A site made largely of hydrophobic side chains and exposed backbone poses a double problem: a binder must cover the greasy surface while offering hydrogen bonds to the polar groups it shields from water. Here that site spanned helices, a proline-bearing loop and the C-terminal tail of an antitoxin Xre/MbcA/ParS-like toxin-binding domain-containing protein from Hyphomicrobiales.

Target sequence: MSELLHQAAPDQTARLEARSVDQLEAFGFTRDEIYRLVAPRRTLARRAANNEPLTLTESDSLRRVIRICETANRIFGDWGRAEGWLRDACPALNGVVPIALLESETGARLVEDELLRIEHGIFL

Starting minibinder, 77 residues: RSARQRLLSNSENYEELKRLVRRGVEEGRSEEEIVEAGLQFYIERMEVELSEEEAEIARSRLRELVNWYEGELEAAQ

Predicted structure:
């Protein structure tokens, strides 16, 4: 794999390095959560051992989770509040915890839609 | 006011509304009292006027929130 993946112009379709999942630890995700959100433990271990990048699908998942965390952080003003929201059961999402919804593209869109409603004061 | 300042105010009002409803449930207030207090809070803090239809939608959503916190309180016991 060429180094161009690390040096390419910003682009939402680039394959990310396997170690990029470590960014989620800064947001307080456990390894088990990372495995459910991005790729299983055995898969990530193999990619790291072989110096392989994430697949496009895995990279898209990682970018989506990071984007949602950054969006929540901006909307709530600090990560403590944002993380609290992401980890509490959410009545507007039928009592589902938002972080669990991030495992699918459809669930992530539901979380983003609710964040947008909060951002614009449209929560009743 | 700046978009960032407005966004923080909205998220703060969102969290405060949830706390108001949760507190009312914990204090044993009736659903009707909690719903009307929540609606008044929303109107004042968000500086909105609601049509009768919009107000009824908001009340319905507040009842769902009350039911949610009632269930949460029971599960914690």
């Amino acid at each position: 794999m060429s180094e161009l993946l690390h040096q390419a112009a910003p682009d939402q379709t680039a394959r990310l390095e396997a170690r990029s999942v470590d960014q989620l630890e800064a947001f307080g995700f456990t390894r088990d959560e990372i495995y459910r959100l991005v790729a299983p433990r055995r898969t990530l271990a193999r990619r790291a051992a072989n110096n392989e990048p994430l697949t496009l699908t895995e990279s898209d998942s990682l970018r989506r989770v990071i984007r949602i965390c950054e969006t929540a952080n901006r909307i709530f003003g600090d990560w403590g509040r944002a993380e609290g929201w992401l980890r509490d059961a959410c009545p507007a999402l039928n009592g589902v915890v938002p972080i669990a919804l991030l495992e699918s593209e459809t669930g992530a869109r539901l979380v983003e839609d609710e964040l947008l409603r909060i951002e614009h004061g449209i929560f009743l | 006011r700046s978009a960032r300042q407005r966004l923080l105010s909205n998220s703060e009002n969102y969290e405060e509304l949830k706390r108001l409803v949760r507190r009312g449930v914990e204090e044993g207030r009736s659903e009707e009292e909690i719903v009307e207090a929540g609606l008044q809070f929303y109107i004042e803090r968000m500086e909105v006027e609601l049509s009768e239809e919009e107000a009824e939608i908001a009340r319905s959503r507040l009842r769902e929130l009350v039911n949610w916190y009632e269930g949460e309180l029971e599960a914690a016991q």

All structures and binding outcomes were computed, and none was checked by experiment.

In the starting model, the binder's first helix lay against target I75, F76, W85 and the stretch from I118 to L124. Its second helix met the target's tail, and its third reached both the tail and the loop around target P91. Each variant was built on the best design so far, called the working design, and compared with it.

## Variant 1: L8→F and Y42→L

Binder L8 only grazed target R74 through G77, whereas binder Y42 hydrogen-bonded to the backbone of target G121 and rested against F123 and L124. This variant's predicted affinity appeared far lower than the starting design's. No reliable bound arrangement emerged. Leucine lacks tyrosine's hydroxyl and ring, so a lost hold on the tail was plausible, although L8→F may have contributed.

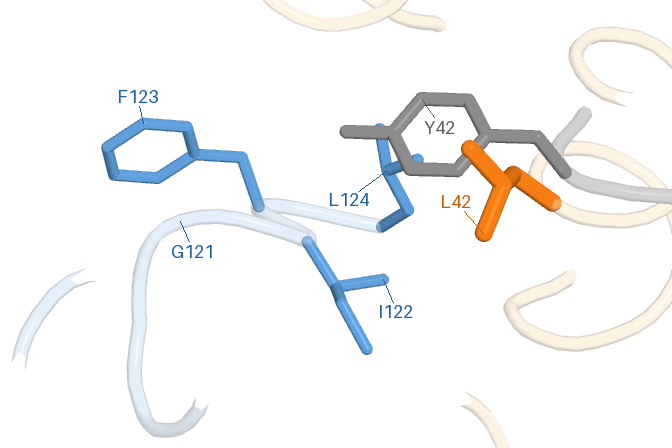
Y42→L beside target G121, F123 and L124, with the old side chain gray, the new one orange and target residues blue. The close-ups each come from a single predicted structure, whose polar contacts are dashed; the text goes by what most predictions agree on, which may be fewer bonds.

## Variant 2: S11→Y and W68→M

Binder S11 touched target I75 and F76 and hydrogen-bonded to the I75 backbone, while binder W68 covered target A89, P91 and G95. Here the changes sharply lowered predicted binding. The binder could not be placed with confidence. Tyrosine may have been too large for a space that held serine, though the loop also lost its aromatic cover.

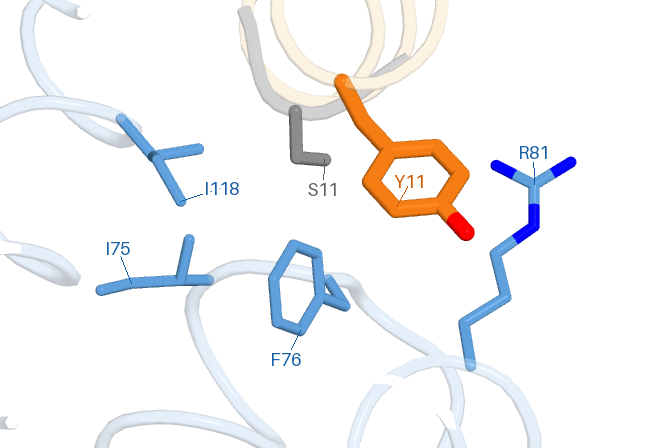
S11→Y with target I75, F76, R81 and I118.

## Variant 3: N10→H and L65→F

Binder N10 hydrogen-bonded to the backbone of target E119 and touched G121, and binder L65 leaned on target P91. This pair greatly weakened modelled affinity. Its contacts were too uncertain to read. Histidine can form hydrogen bonds, but its ring may not have reproduced the geometry of asparagine's compact amide.

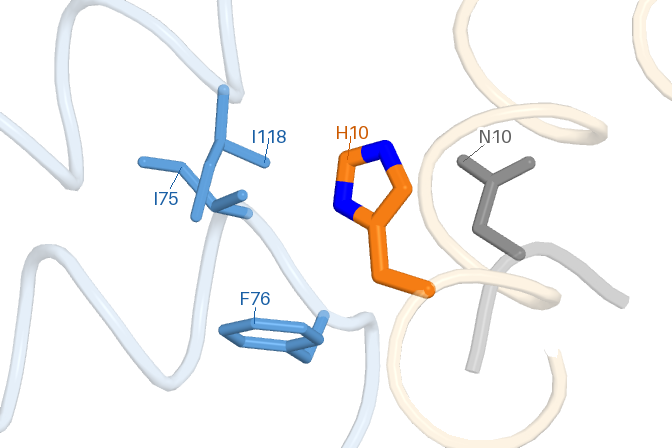
N10→H with target I75, F76 and I118, the old binder laid onto the new pose.

## Variant 4: N10→H and W68→V

The same change to the asparagine facing target E119 came with replacement of the tryptophan over target A89, P91 and G95. The prediction: a much worse binder. Again no dependable complex formed in the model. Two losses sharing N10→H cast suspicion on it, although each included a second change at the interface.

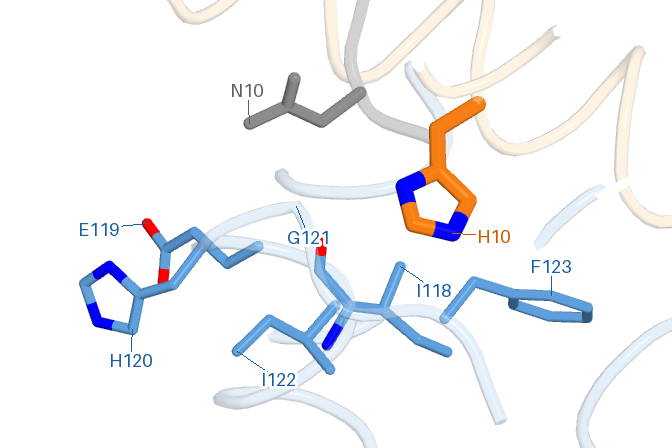
N10→H beside target residues I118 through F123.

## Variant 5: S11→N and Y42→V

Both original binder residues hydrogen-bonded to target backbone, S11 at I75 and Y42 at G121. The computed effect on target engagement was a large reduction. The binding mode was unresolved. Valine could not supply tyrosine's hydrogen bond, and asparagine may have put too much polar bulk beside target I75 and F76.

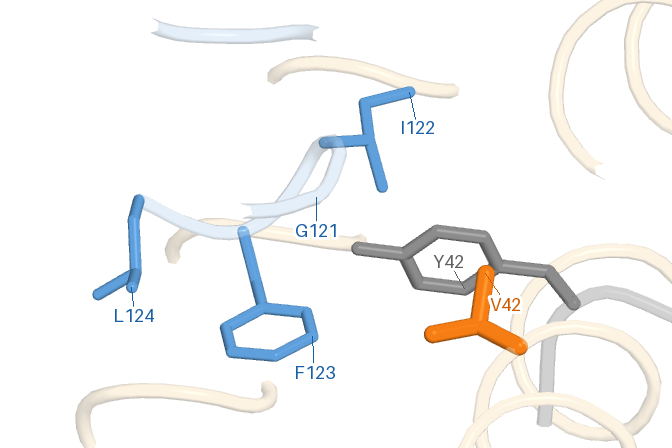
Y42→V with target G121, I122, F123 and L124.

## Variant 6: R6→H and N13→E

Binder R6 had no consistent target contact, and binder N13 only brushed target F123. After these changes, predicted affinity was far lower, and the starting sequence remained the working design. No trustworthy placement was found, and the old contacts did not explain the loss. A shift toward negative charge near target E119 was one possible cause.

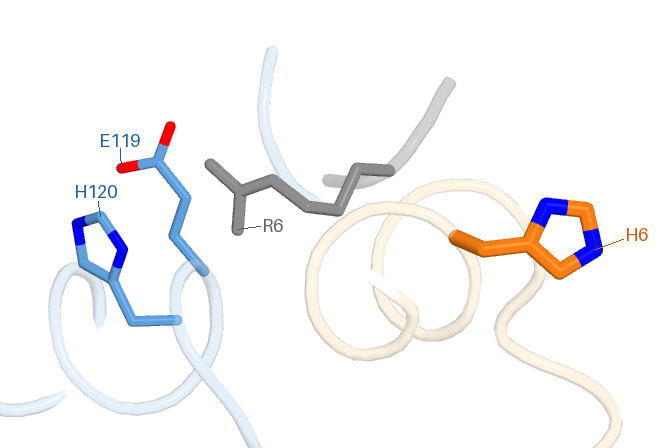
R6→H with target E119 and H120.

## Variant 7: S11→V and E15→F

Binder S11 and E15 were both polar residues lying against target F76, with S11 also bonded to the I75 backbone. This variant's predicted affinity appeared higher than the working design's, and both changes were carried forward.

Binder V11 gave up the hydrogen bond but still touched target I75 and F76. Binder F15 met target F76, and binder L7 gained contact with target I75. Nonpolar side chains probably suited this greasy patch, since burying them avoids the cost of stripping water from polar groups. Neither change was tested alone.

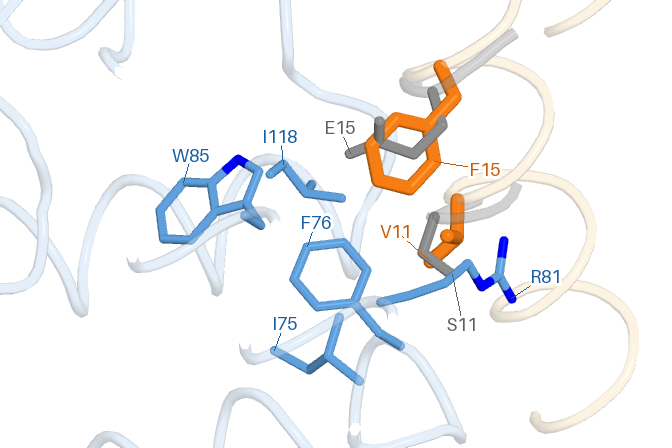
S11→V and E15→F with target I75, F76, R81, W85 and I118.

## Variant 8: L62→H and W68→V

Binder L62 sat against target L124, and binder W68 spanned target A89, P91 and G95. Here the changes lowered predicted binding.

Binder H62 hydrogen-bonded to the L124 backbone, but V68 reached only target A89. Target L124 gained binder L50 and I57 as neighbours and lost L17, while binder R61 picked up target A92. The new contacts apparently did not repay the thinner cover on the loop or the loss of leucine beside the tail.

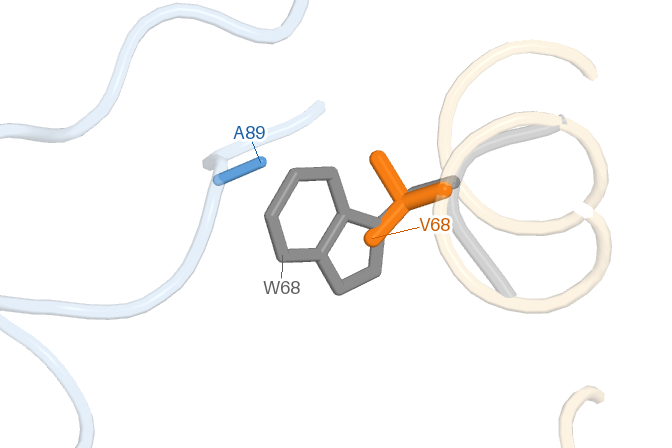
W68→V with target A89, the old binder laid onto the new pose.

## Variant 9: V11→F and Y14→W

Binder V11 touched target I75 and F76. Binder Y14 nestled among target W85, I118 and F123 and hydrogen-bonded to W85. Enlarging both severely weakened expected affinity. No convincing complex was obtained. Crowding was a reasonable inference: both aromatic residues tried at position 11 had accompanied large losses, and tryptophan at 14 added bulk while removing the hydroxyl.

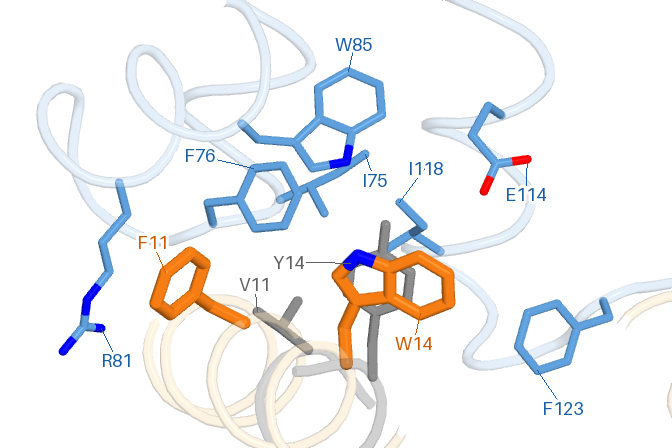
Y14→W and V11→F with target I75, F76, W85, I118 and F123.

## Variant 10: V11→M and W68→V

Binder V11 lay on target I75 and F76, and binder W68 on the loop around target P91. The prediction: a worse binder.

Binder M11 touched target F76 and R81 but not I75, and binder V68 kept target A89 and G95 but missed P91. Binder Y42 also lost its hydrogen bond to target G121. These losses seemingly outweighed new salt bridges from binder K18 and R22 to target D88, and a hydrogen bond from K18 to the target A89 backbone.

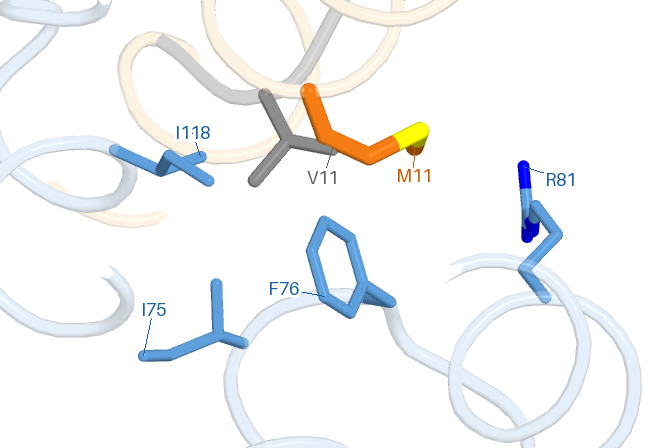
V11→M with target I75, F76, R81 and I118.

## Variant 11: Y14→I and R61→M

Binder Y14 hydrogen-bonded to target W85, while binder R61 lay along target L124 and bonded to its backbone. The modelled effect on target engagement was a steep reduction. The binder's position was left uncertain. Both replacements kept hydrophobic bulk but dropped a hydrogen-bonding group, suggesting that grease alone was insufficient at one or both positions.

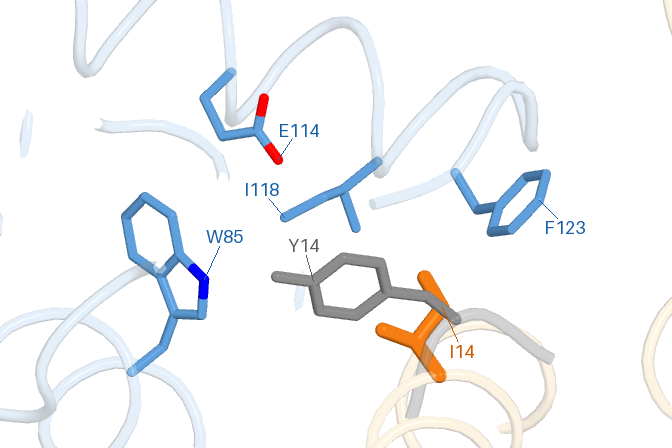
Y14→I with target W85, E114, I118 and F123.

## Variant 12: N10→H and F15→R

Binder N10 held the backbone of target E119, and binder F15 covered target F76. After these changes, computed affinity was much lower. As with every variant carrying N10→H, no credible bound structure resulted. That strengthened the case for asparagine, although returning a charge to the F76 patch could also have hurt.

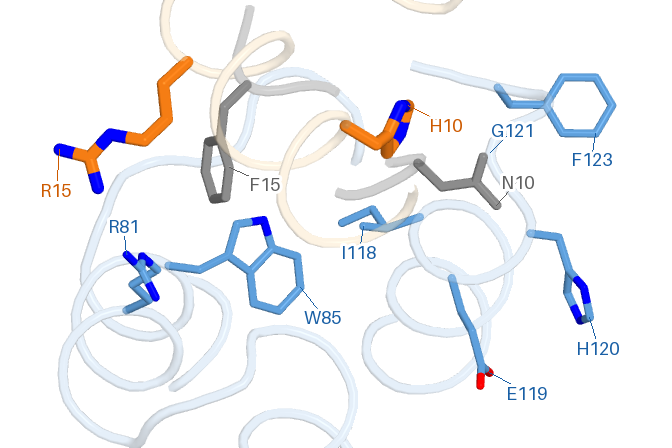
N10→H and F15→R with target R81, W85, E119 and G121.

## Variant 13: L65→M and W68→F

Binder L65 and W68 shared target P91, with W68 also reaching A89 and G95. This variant's predicted affinity appeared higher than the working design's, and both changes were carried forward alongside V11 and F15.

Binder M65 and F68 touched the same target residues as their predecessors, so the contacts alone did not explain the gain. A flexible methionine beside a smaller flat ring may have fitted the loop more closely. Aromatic faces often stack well on proline, and phenylalanine preserved that option, unlike valine or methionine at 68.

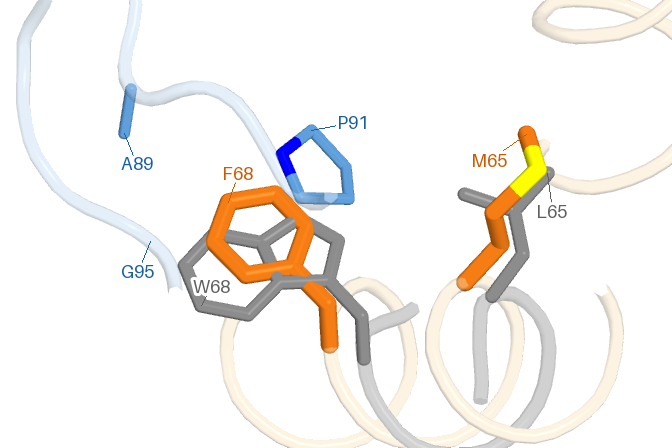
W68→F and L65→M with target A89, P91 and G95.

## Variant 14: N10→Y and Y14→R

Binder N10 bonded to the target E119 backbone, and binder Y14 sat among target W85, I118 and F123. Here the changes greatly lowered predicted binding. New contacts could not be assigned reliably. Tyrosine was perhaps too long to replace asparagine's bond, and arginine would have brought a charge into largely hydrophobic surroundings.

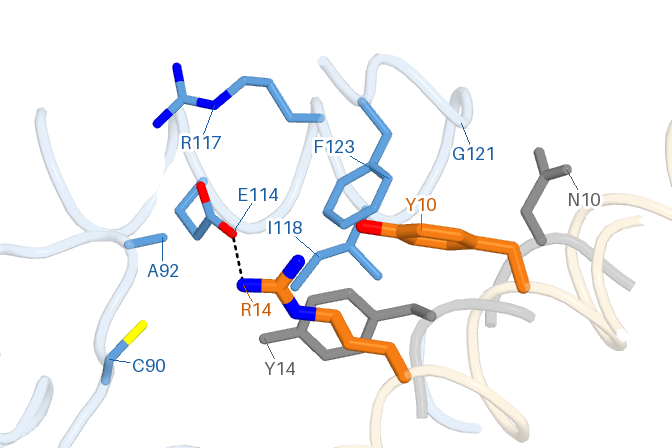
Y14→R and N10→Y with target E114, R117, I118, G121 and F123.

## Variant 15: F15→L and L17→I

Binder F15 rested on target F76, and binder L17 on target F123 and L124. This pair weakened predicted affinity.

Binder L15 merely skimmed target F76 and R81, and binder I17 kept only target F123. Binder Y14 gained contact with target F76, and binder K18 and R22 again formed salt bridges with target D88. Since both replacements remained hydrophobic, reach and shape probably made the difference.

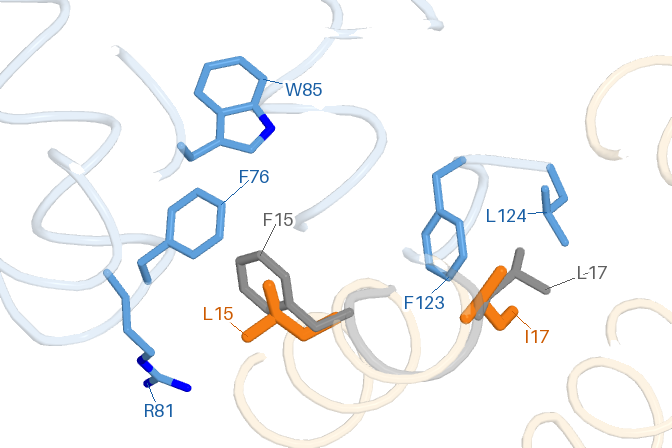
L17→I and F15→L with target F76, R81, F123 and L124.

## Variant 16: A58→I and M65→A

Binder A58 made only glancing contact with target L124, while binder M65 pressed on target P91. The prediction: a far worse binder.

Binder I58 found no lasting target contact, and A65 scarcely reached target P91, although binder Y69 now touched it. Alanine was probably too short to cover the proline, but the larger residue at 58 might also have disturbed the binder's own packing.

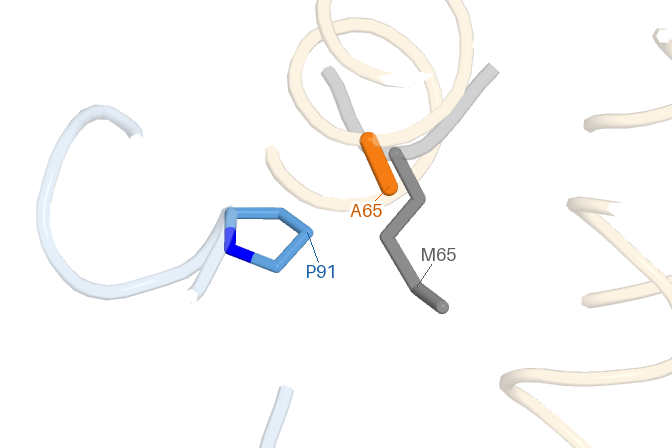
M65→A with target P91.

## The resulting design and what the target favored

The best design was variant 13, which carried S11→V, E15→F, L65→M and W68→F. It was predicted to bind far better than the start, with a confidently modelled interface that also included a salt bridge from binder E12 to target R81.

Final sequence: RSARQRLLSNVENYFELKRLVRRGVEEGRSEEEIVEAGLQFYIERMEVELSEEEAEIARSRLREMVNFYEGELEAAQ

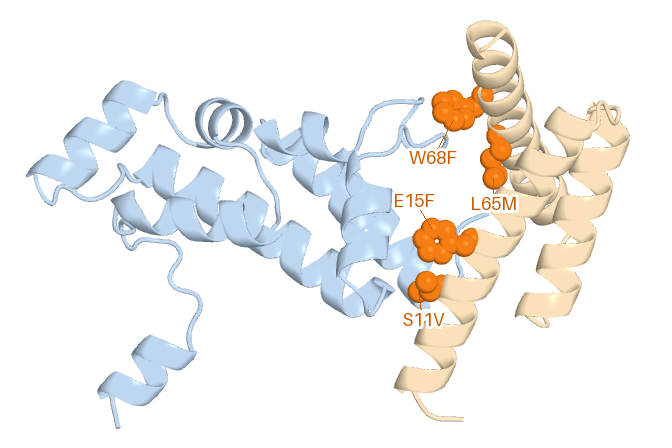
The whole final complex, with the target pale blue, the binder pale orange and side chains that differ from the start as orange spheres.

Because changes always came in pairs, preferences at single positions remained inferences. On the target's I75 and F76 patch, the predictions favored a compact hydrophobic valine at binder position 11 and a phenylalanine at 15. Over the target's P91 loop, they favored a long, flexible methionine at 65 beside a phenylalanine at 68.

Elsewhere they favored keeping binder residues that combined packing with a hydrogen bond: Y14 to target W85, and N10, Y42 and R61 to the backbone of target E119, G121 and L124, respectively. Binder L17, M46 and L62 completed the nonpolar cover around the tail.

The predictions disfavored replacing those hydrogen-bonding residues, putting anything larger than valine at 11, placing a charge at 15, or cutting 65 or 68 down to a small side chain. Extra salt bridges to target D88 did not rescue variants that had loosened their hold on the hydrophobic surface.